This report concerns a type II toxin-antitoxin system RelE/ParE family toxin from the Bacteroidota/Chlorobiota group, and an antibody Fv directed at it. Binder residues carry the prefix H: (heavy chain) or L: (light chain), and residues without a prefix are the target's; numbering is sequential along each chain.

Target sequence: MGMRIYWTQTALTNLEDIFEYYKLNTTLKVARKLVKEIVATTLLLQNRPKIGRKEELLHDRKLEYRFLVVRNYKIIYWTEDNYIKIATVFDTRQDPGEIEKTL

Starting binder: VH: EVQLVESGGGLVQPGGSLRLSCAASGFTFSDYFMHWVRQAPGKGLEWVASIISTNSQISYADSVKGRFTISADTSKNTAYLQMNSLRAEDTAVYYCAREEEDDDGDFDFELDYWGQGTLVTVSS VL: DIQMTQSPSSLSASVGDRVTITCRASQSVIFNLAWYQQKPGKAPKLLIYSASVRESGVPSRFSGSRSGTDFTLTISSLQPEDFATYYCQQEFMYPSTFGQGTKVEIK

Predicted structure:
Amino acid sequence: MGMRIYWTQTALTNLEDIFEYYKLNTTLKVARKLVKEIVATTLLLQNRPKIGRKEELLHDRKLEYRFLVVRNYKIIYWTEDNYIKIATVFDTRQDPGEIEKTL
Amino acid sequence: EVQLVESGGGLVQPGGSLRLSCAASGFTFSDYFMHWVRQAPGKGLEWVASIISTNSQISYADSVKGRFTISADTSKNTAYLQMNSLRAEDTAVYYCAREEEDDDGDFDFELDYWGQGTLVTVSS
Amino acid sequence: DIQMTQSPSSLSASVGDRVTITCRASQSVIFNLAWYQQKPGKAPKLLIYSASVRESGVPSRFSGSRSGTDFTLTISSLQPEDFATYYCQQEFMYPSTFGQGTKVEIK
Repeated sequence: MGMRIYWTQTALTNLEDIFEYYKLNTTLKVARKLVKEIVATTLLLQNRPKIGRKEELLHDRKLEYRFLVVRNYKIIYWTEDNYIKIATVFDTRQDPGEIEKTL
Repeated sequence: EVQLVESGGGLVQPGGSLRLSCAASGFTFSDYFMHWVRQAPGKGLEWVASIISTNSQISYADSVKGRFTISADTSKNTAYLQMNSLRAEDTAVYYCAREEEDDDGDFDFELDYWGQGTLVTVSS
Repeated sequence: DIQMTQSPSSLSASVGDRVTITCRASQSVIFNLAWYQQKPGKAPKLLIYSASVRESGVPSRFSGSRSGTDFTLTISSLQPEDFATYYCQQEFMYPSTFGQGTKVEIK
């Protein structure tokens, strides 16, 4: 069977922030669609955990971080045991140095 | 009018097989994701399987992985659940349900329409 | 997997009562929470989706709300046709999961 997806608290907080931002600044429908698209993209990892590119900003970490891109968001993850662990969902329109501060 | 009609339920011995069908009408079948949800007698609802037609993604509950196969035939507006290696704990009413695929329309629904269900009894 | 814990498992109420049912997720499911009504021998019927949006045709006495991982279905003035079992469901992450159900009975 494929690997399991695990969302860290940081990543869940990121999704909640994305949802609330779009709900306030556009519509509930747009906010819902975006969150569903981000979550659905992670399903690709269950059978292909290494499909994401290595995250160069985190090359010096003990964990091997990789990412997928959905619209303006990087979904940063690593694998551990039988889990795909979603570390953060980062808005690429922000300072990339924020990734290093979080992870 | 929207209709989902399940069929193919019945009595089967453990280790047996059944194929459930969910015939859809009254809506554009390709605009919807299809789901199977079951309910054991006197118990709550348990999600079983989903087919997400946009990219043919399929998900199963752990309790049925490797034994059940969900599929759809858009030319017949029908979803299927092939159930193999049936066990007593698979005894339930099996519902099919639809979920609107996200688009730019005005509606976002979870499982907004359910069939009446078909009873599967696995007698040990 | 995300566990959905409903409470109470059953309650007795009279016509006209305000009824509150809660559903707690074991982790954030954001907005991806639906409420269903099921009467004996019938399929479930969608009441509320996206935590708080009423499905078309659902009476205004039904409302849903979210506080973090806690979700609430409220029936402001219970009617005879509202005696049923209610389920919450998350579809944030597969496997999708339902609460155990809350049976609302006549007192």

All structures and binding effects described here are computed with a model, not measured in the laboratory.

### Candidate 1: H:D108→N

The change replaces an acid in CDR-H3 with its neutral amide. In the parent, which here is the starting binder, H:D108 makes only light contact with target K29 and R32.

Scored against the parent, the H:D108→N variant is predicted to bind equivalently, and the parent stays. H:N108 still brushes R32 but no longer reaches K29. The likely reason is that the aspartate has no firm contact here, so losing its charge costs little.

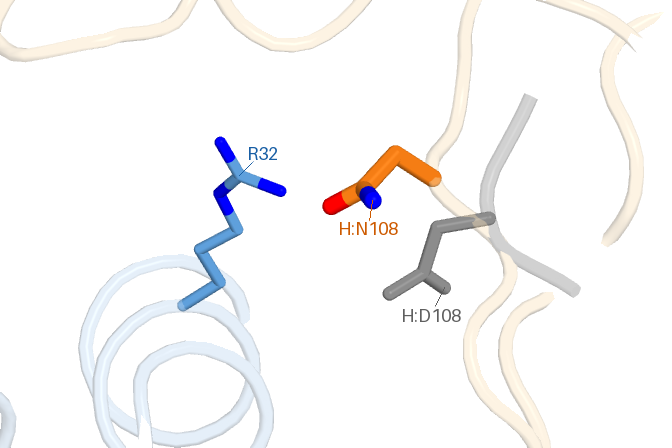
Close-up of H:D108→N near target R32, with the old binder laid onto the new pose: old side chain gray, new one orange, target residue blue. These views use one predicted model apiece and draw its polar contacts as dashes; some don't hold up in repeat predictions, and the text doesn't count them.

### Candidate 2: L:N32→F

This change puts a large aromatic ring in CDR-L1 in place of a small polar side chain. L:N32 has no steady contact with the target.

L:N32→F, applied to this binder, is predicted to yield a much tighter binder of the target, and it becomes the parent. L:F32 packs against V35, K36 and V39, while neighbouring L:I30 gives up its packing on F19. The gain probably comes from nonpolar surface: the ring can cover the two valines and the aliphatic part of the lysine, which asparagine leaves untouched.

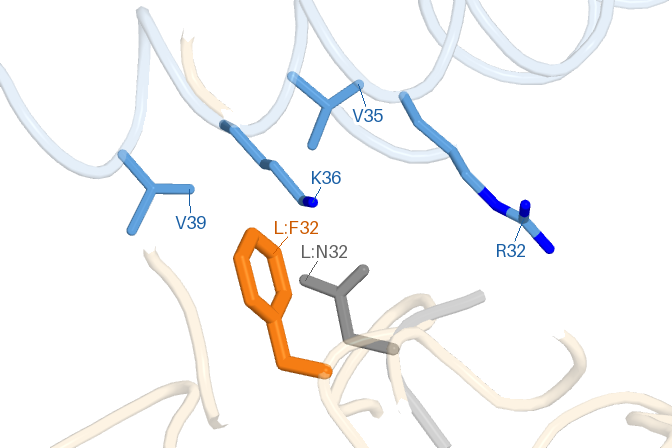
Close-up of L:N32→F with target R32, V35, K36 and V39.

### Candidate 3: L:I30→V

Also in CDR-L1, this change trims a branched nonpolar side chain by one carbon. In the parent, L:I30 packs on L15 and E16.

Predicted affinity for the L:I30→V variant goes up, and the change is carried forward. L:V30 keeps L15 and E16 and also packs on F19. A plausible reading is that the smaller side chain fits this spot better while staying nonpolar.

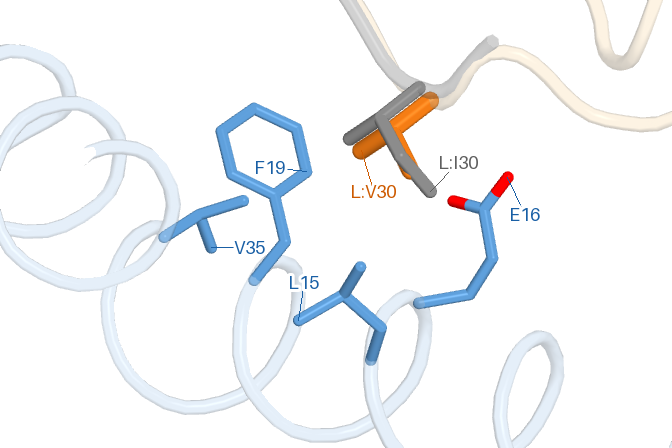
Close-up of L:I30→V with target L15, E16, F19 and V35.

### Candidate 4: H:Q57→W, H:D104→E, H:F109→G and L:F31→W

Four changes arrive together. In CDR-H2, H:Q57 packs on L43 and hydrogen-bonds to its backbone. In CDR-H3, H:D104 forms a salt bridge with K33, and H:F109 packs on K36, V39 and A40. In CDR-L1, L:F31 packs on F19, R32, V35 and K36.

As a result of the four changes, predicted affinity decreases sharply, and the parent stays. The modelled pose shifts. H:W57 still packs on L43 but without the hydrogen bond, H:E104 has no steady contact, H:G109 only grazes R32 and K36, and L:W31 keeps F19 alone. H:D108, which pairs with K36 in the parent, loses that salt bridge, although H:E110 gains one with R32. The loss of the ring at H:109 may contribute, since glycine has no side chain to cover the nonpolar patch, but the four effects cannot be separated.

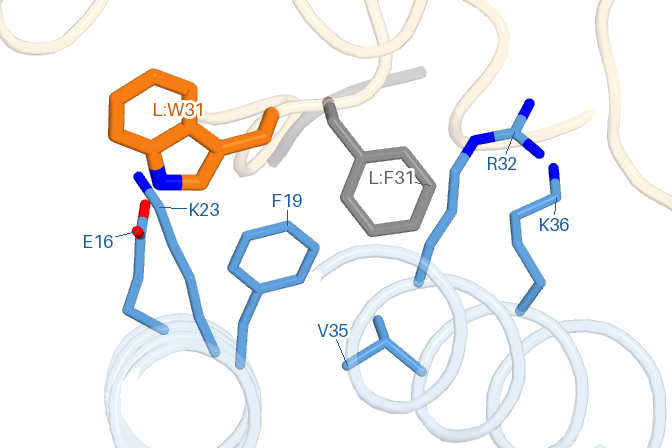
Close-up of L:F31→W with target E16, F19, K23, R32, V35 and K36.

### Candidate 5: H:S56→G, L:S52→D, L:E55→Q and L:Y94→F

H:S56 in CDR-H2 grazes N47. In CDR-L2, L:S52 hydrogen-bonds to R32 and L:E55 has no steady contact. L:Y94 in CDR-L3 lies lightly against Q46.

The combined changes yield a binder that, compared to the parent, is predicted to grip the target more firmly, and all four are carried forward. L:D52 now forms a salt bridge with R32, and L:F94 packs on L43. H:G56 still only grazes N47, and L:Q55 remains without contact. The new contacts suggest that an acid facing an arginine and a less polar ring facing a leucine both help, though no single change can be credited.

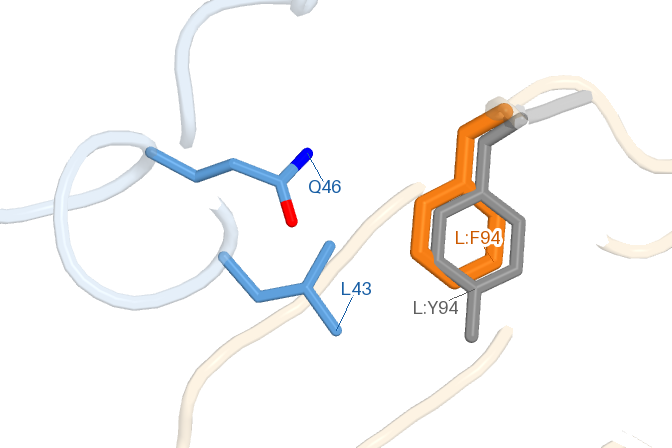
Close-up of L:Y94→F with target L43 and Q46.

### Candidate 6: H:F107→L

This change in CDR-H3 swaps an aromatic side chain for a smaller aliphatic one. H:F107 does no more than graze K36.

Scored against the parent, the H:F107→L variant is judged equivalent in predicted binding, so the parent stays. H:L107 makes light contact with K36, A40 and L43, while H:D106 no longer packs on E37. The position seems lightly used, so one nonpolar side chain may serve as well as another.

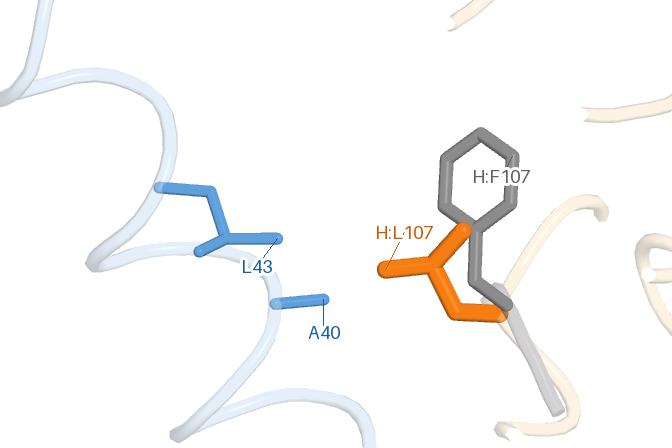
Close-up of H:F107→L with target A40 and L43.

### Candidate 7: H:N55→K

In CDR-H2, a neutral polar residue becomes a positively charged one. H:N55 has no steady contact with the target.

H:N55→K, applied to this binder, yields a predicted binder equivalent to the parent, which is kept. H:K55 has no steady contact either. The residue appears to sit outside the working interface, where even a new charge has little to act on.

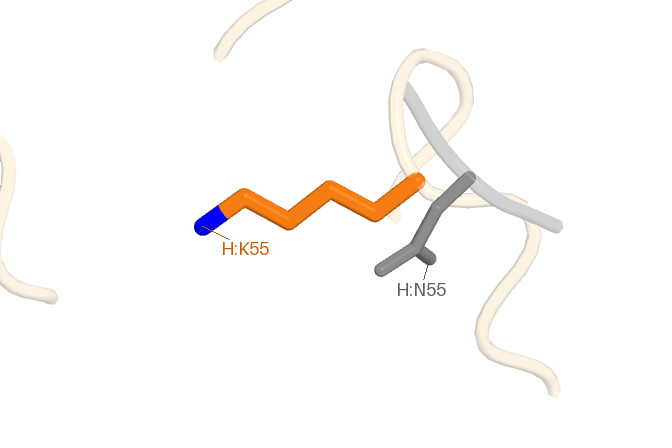
Close-up of H:N55→K, with no target residue close enough to be drawn.

### Candidate 8: L:D52→E

The change lengthens the acid in CDR-L2 without altering its charge. L:D52 forms a salt bridge with R32.

Predicted affinity for the L:D52→E variant stays the same, and the parent is unchanged. In this model L:E52 only grazes target L28 and the salt bridge is gone. L:S50 also loses its packing on R32 and its backbone hydrogen bond to that residue. The contacts do not explain why these losses carry no predicted cost.

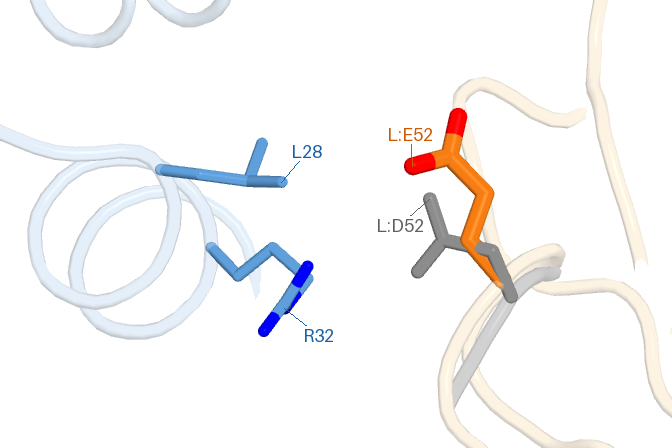
Close-up of L:D52→E with target L28 and R32.

### Candidate 9: H:F33→Q, L:S28→D, L:D52→E and L:V53→I

H:F33 in CDR-H1 packs on L43. L:S28 in CDR-L1 hydrogen-bonds to E16. In CDR-L2, L:D52 pairs with R32 and L:V53 grazes the same arginine.

As a result of these changes, predicted affinity decreases, and the parent stays. H:Q33 has no steady contact. L:D28 packs on L12 and E16, but places its negative charge close to that of E16. L:E52 keeps a salt bridge with R32 this time, and L:I53 packs on R32. Elsewhere, H:D104 loses K33 and H:F109 loses V39. Repulsion between L:D28 and E16 is one likely contributor, but the grouped changes leave its share unknown.

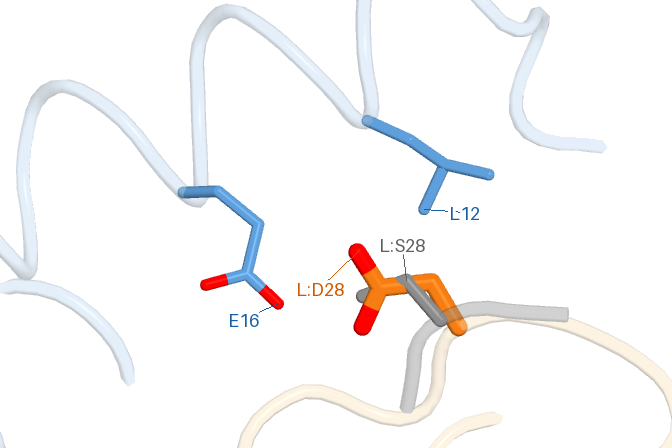
Close-up of L:S28→D with target L12 and E16.

### Candidate 10: H:S59→Y, H:F107→Y, L:F94→L and L:P95→Y

H:S59 in CDR-H2 hydrogen-bonds to Q46, and H:F107 in CDR-H3 grazes K36. In CDR-L3, L:F94 packs on L43 and L:P95 on R4.

The four changes together yield a binder that is predicted to grip the target far less firmly than the parent, which is retained. H:Y59 only grazes L43 and Q46, while H:Y107 packs on L43 and L:Y95 hydrogen-bonds to Q46. L:L94 has no steady contact. H:F109 also loses K36 and V39, H:Q57 loses its hydrogen bond to the L43 backbone, and H:D104 now lies near the like-charged E37. The added tyrosine contacts evidently do not offset the disruption, perhaps because the larger side chains crowd the site; which change is responsible remains open.

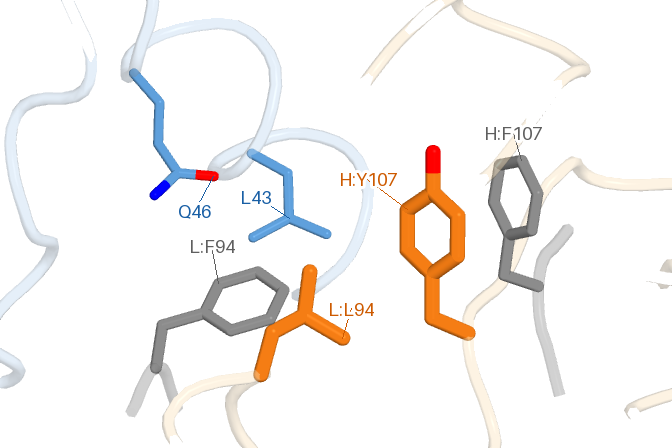
Close-up of L:F94→L and H:F107→Y with target L43 and Q46.

### Candidate 11: H:D106→E, H:F109→Y, L:S28→G and L:V30→P

In CDR-H3, H:D106 packs on E37 despite their like charges, and H:F109 packs on K36, V39 and A40. In CDR-L1, L:S28 hydrogen-bonds to E16, and L:V30 packs on L15, E16 and F19.

Scored against the parent, this variant is predicted to bind much worse, and the parent stays. H:E106 keeps the awkward contact with E37. H:Y109 only grazes L43, L:G28 grazes L12 without the hydrogen bond, and L:P30 packs on L12 alone. Adding a polar hydroxyl at H:109, on a largely nonpolar patch, may be part of the problem, but the changes are not tested apart.

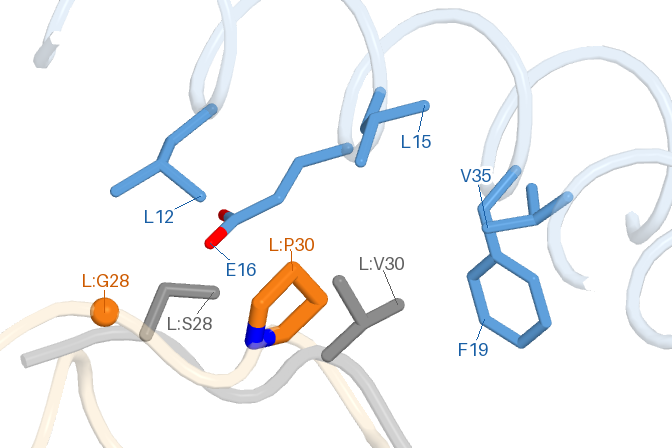
Close-up of L:V30→P and L:S28→G with target L12, L15, E16, F19 and V35.

### Candidate 12: L:F92→M

This change in CDR-L3 replaces an aromatic ring with a flexible nonpolar chain. L:F92 packs on W7, L12, L15 and V39.

L:F92→M, applied to this binder, is predicted to yield a binder equivalent to the parent, which stays in place. L:M92 holds W7 and V39 but gives up L12 and L15. Methionine is also sizeable and nonpolar, which may be enough at this position.

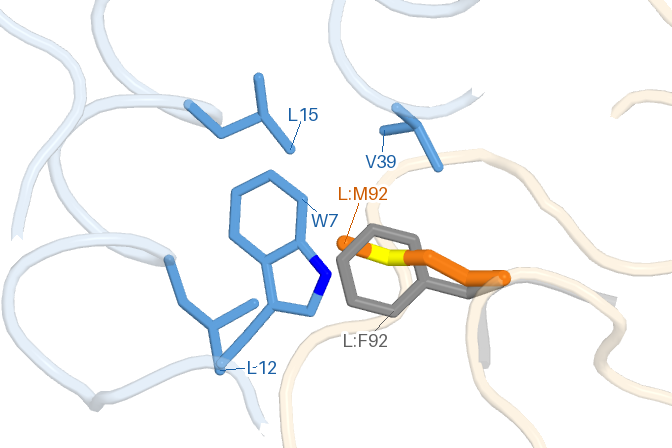
Close-up of L:F92→M with target W7, L12, L15 and V39.

### Candidate 13: H:Q57→I, H:D104→G, H:F109→L and L:F32→L

H:Q57 packs on L43 and Q46 and hydrogen-bonds to Q46 and to the L43 backbone. H:D104 forms a salt bridge with K33. H:F109 packs on K36, V39 and A40, and L:F32 packs on V35, K36 and V39.

Predicted affinity for the combined variant goes down, and the parent is kept. H:I57 packs on L43 but has no hydrogen bonds, H:G104 merely grazes K33, H:L109 grazes K36, and L:L32 packs on K36 alone. H:D106 also loses its packing on E37. Smaller aliphatic side chains probably cover less of the target than the two phenylalanines, while the lost charge and polar contacts may add to the cost.

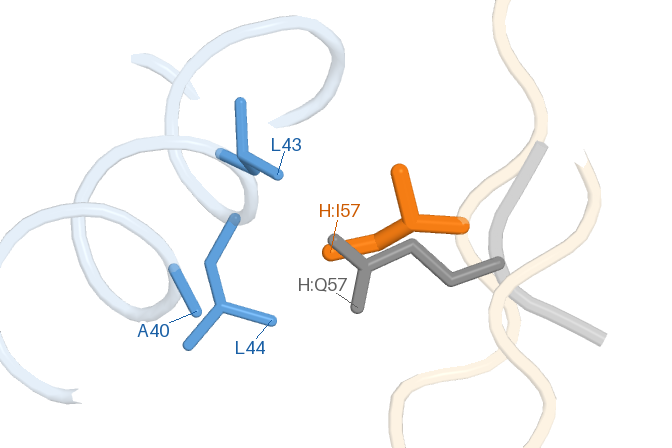
Close-up of H:Q57→I with target A40, L43 and L44, and the old binder laid onto the new pose.

### Candidate 14: H:D108→T

This change removes the charge at H:108, where the parent's aspartate now forms a salt bridge with K36.

As a result of H:D108→T, predicted affinity holds, and the parent stays. H:T108 only grazes K36, and H:D106 moves away from E37, losing both its packing and its like-charge proximity. Relief from that repulsion might balance the lost salt bridge, though this is only an inference.

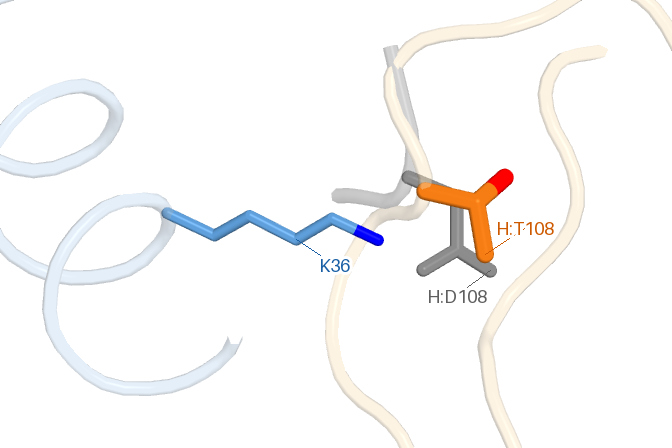
Close-up of H:D108→T with target K36.

### Candidate 15: H:D108→Q, L:Q27→M, L:S28→H and L:F32→Y

H:D108 pairs with K36. In CDR-L1, L:Q27 grazes L12, L:S28 hydrogen-bonds to E16, and L:F32 packs on V35, K36 and V39.

The four changes yield a binder that, compared to the parent, is predicted to grip the target much less firmly, so the parent stays. L:M27 and L:H28 both pack on L12, and L:R66 gains a salt bridge with E20. Yet H:Q108 only grazes K36, L:Y32 only grazes its three former partners, and H:F109 loses K36 and A40. A hydroxyl at L:32 may suit this nonpolar surface poorly, but the test does not isolate it.

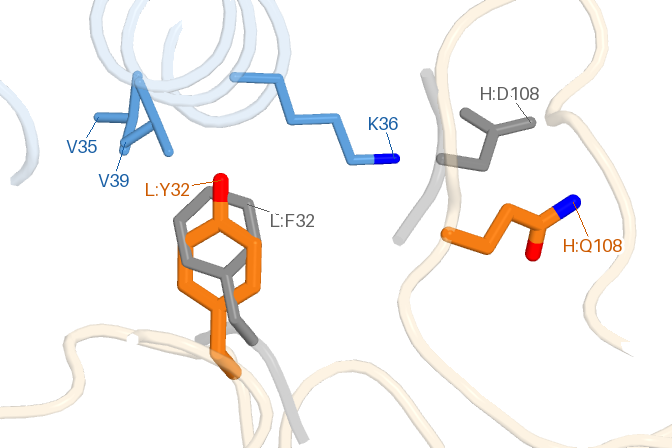
Close-up of L:F32→Y and H:D108→Q with target V35, K36 and V39.

### Candidate 16: H:D108→E, L:S28→D, L:F31→W and L:F32→T

In the parent, H:D108 pairs with K36 and L:S28 hydrogen-bonds to E16. L:F31 packs on F19, R32, V35 and K36, and L:F32 on V35, K36 and V39.

Scored against the parent, the combined variant is judged far worse in predicted binding, and the parent stays. The model does not settle on a reliable placement, so no new contacts can be read for any of the four residues. The loss of the ring at L:32 may matter, but the structure cannot confirm it.

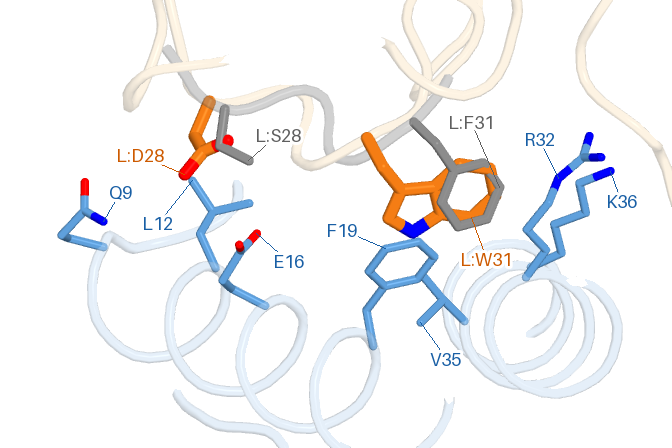
Close-up of L:F31→W and L:S28→D with target Q9, L12, E16, F19, R32, V35 and K36.

### Best design

The best design is the parent established by candidate 5. It carries L:N32→F, L:I30→V, H:S56→G, L:S52→D, L:E55→Q and L:Y94→F, and is predicted to bind far better than the starting binder.

Final binder: VH: EVQLVESGGGLVQPGGSLRLSCAASGFTFSDYFMHWVRQAPGKGLEWVASIISTNGQISYADSVKGRFTISADTSKNTAYLQMNSLRAEDTAVYYCAREEEDDDGDFDFELDYWGQGTLVTVSS VL: DIQMTQSPSSLSASVGDRVTITCRASQSVVFFLAWYQQKPGKAPKLLIYSADVRQSGVPSRFSGSRSGTDFTLTISSLQPEDFATYYCQQEFMFPSTFGQGTKVEIK

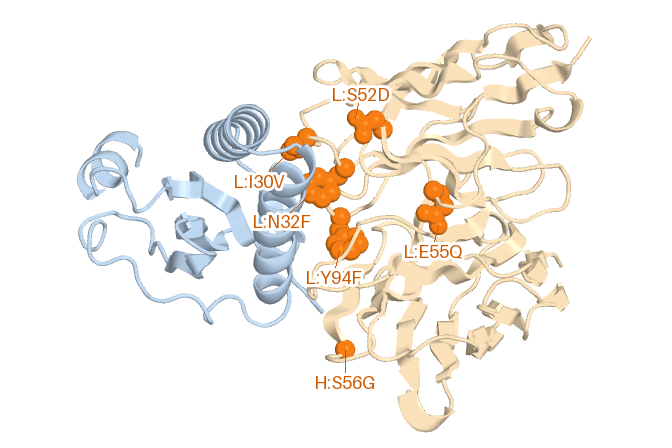
The whole final complex, target pale blue and binder pale orange, with the side chains that differ from the start as orange spheres.

### What this target wants from a binder

The predictions favor a nonpolar core ringed by matched charges. The clearest lesson is at L:32, where phenylalanine alone brings a large predicted gain over asparagine by covering V35, K36 and V39. Leucine, tyrosine and threonine there all appear in weaker candidates, but always alongside other changes. At L:30, valine is favored over isoleucine, while proline is seen only in a losing group.

Phenylalanine at H:109 and L:31 also looks worth keeping, since every group that replaces either one fares worse, though neither is tested alone. L:92 needs bulk and nonpolar character rather than a ring, as methionine serves equally well. Phenylalanine at L:94 packs on L43 and belongs to a favored group.

Around this core, acids suit the target's basic residues: L:D52 faces R32, and H:D104 faces K33. Glutamate at L:52 is tolerated. The salt bridge from H:D108 to K36 appears dispensable, since threonine alone matches it. Near E16, the small polar L:S28 is the safer choice; aspartate brings like charges together and occurs only in weaker groups. H:55 and H:107 tolerate the single changes tried, so they offer little leverage.

The predictions therefore advise against stripping nonpolar bulk from the core, placing acids beside E16, or altering several contact residues at once.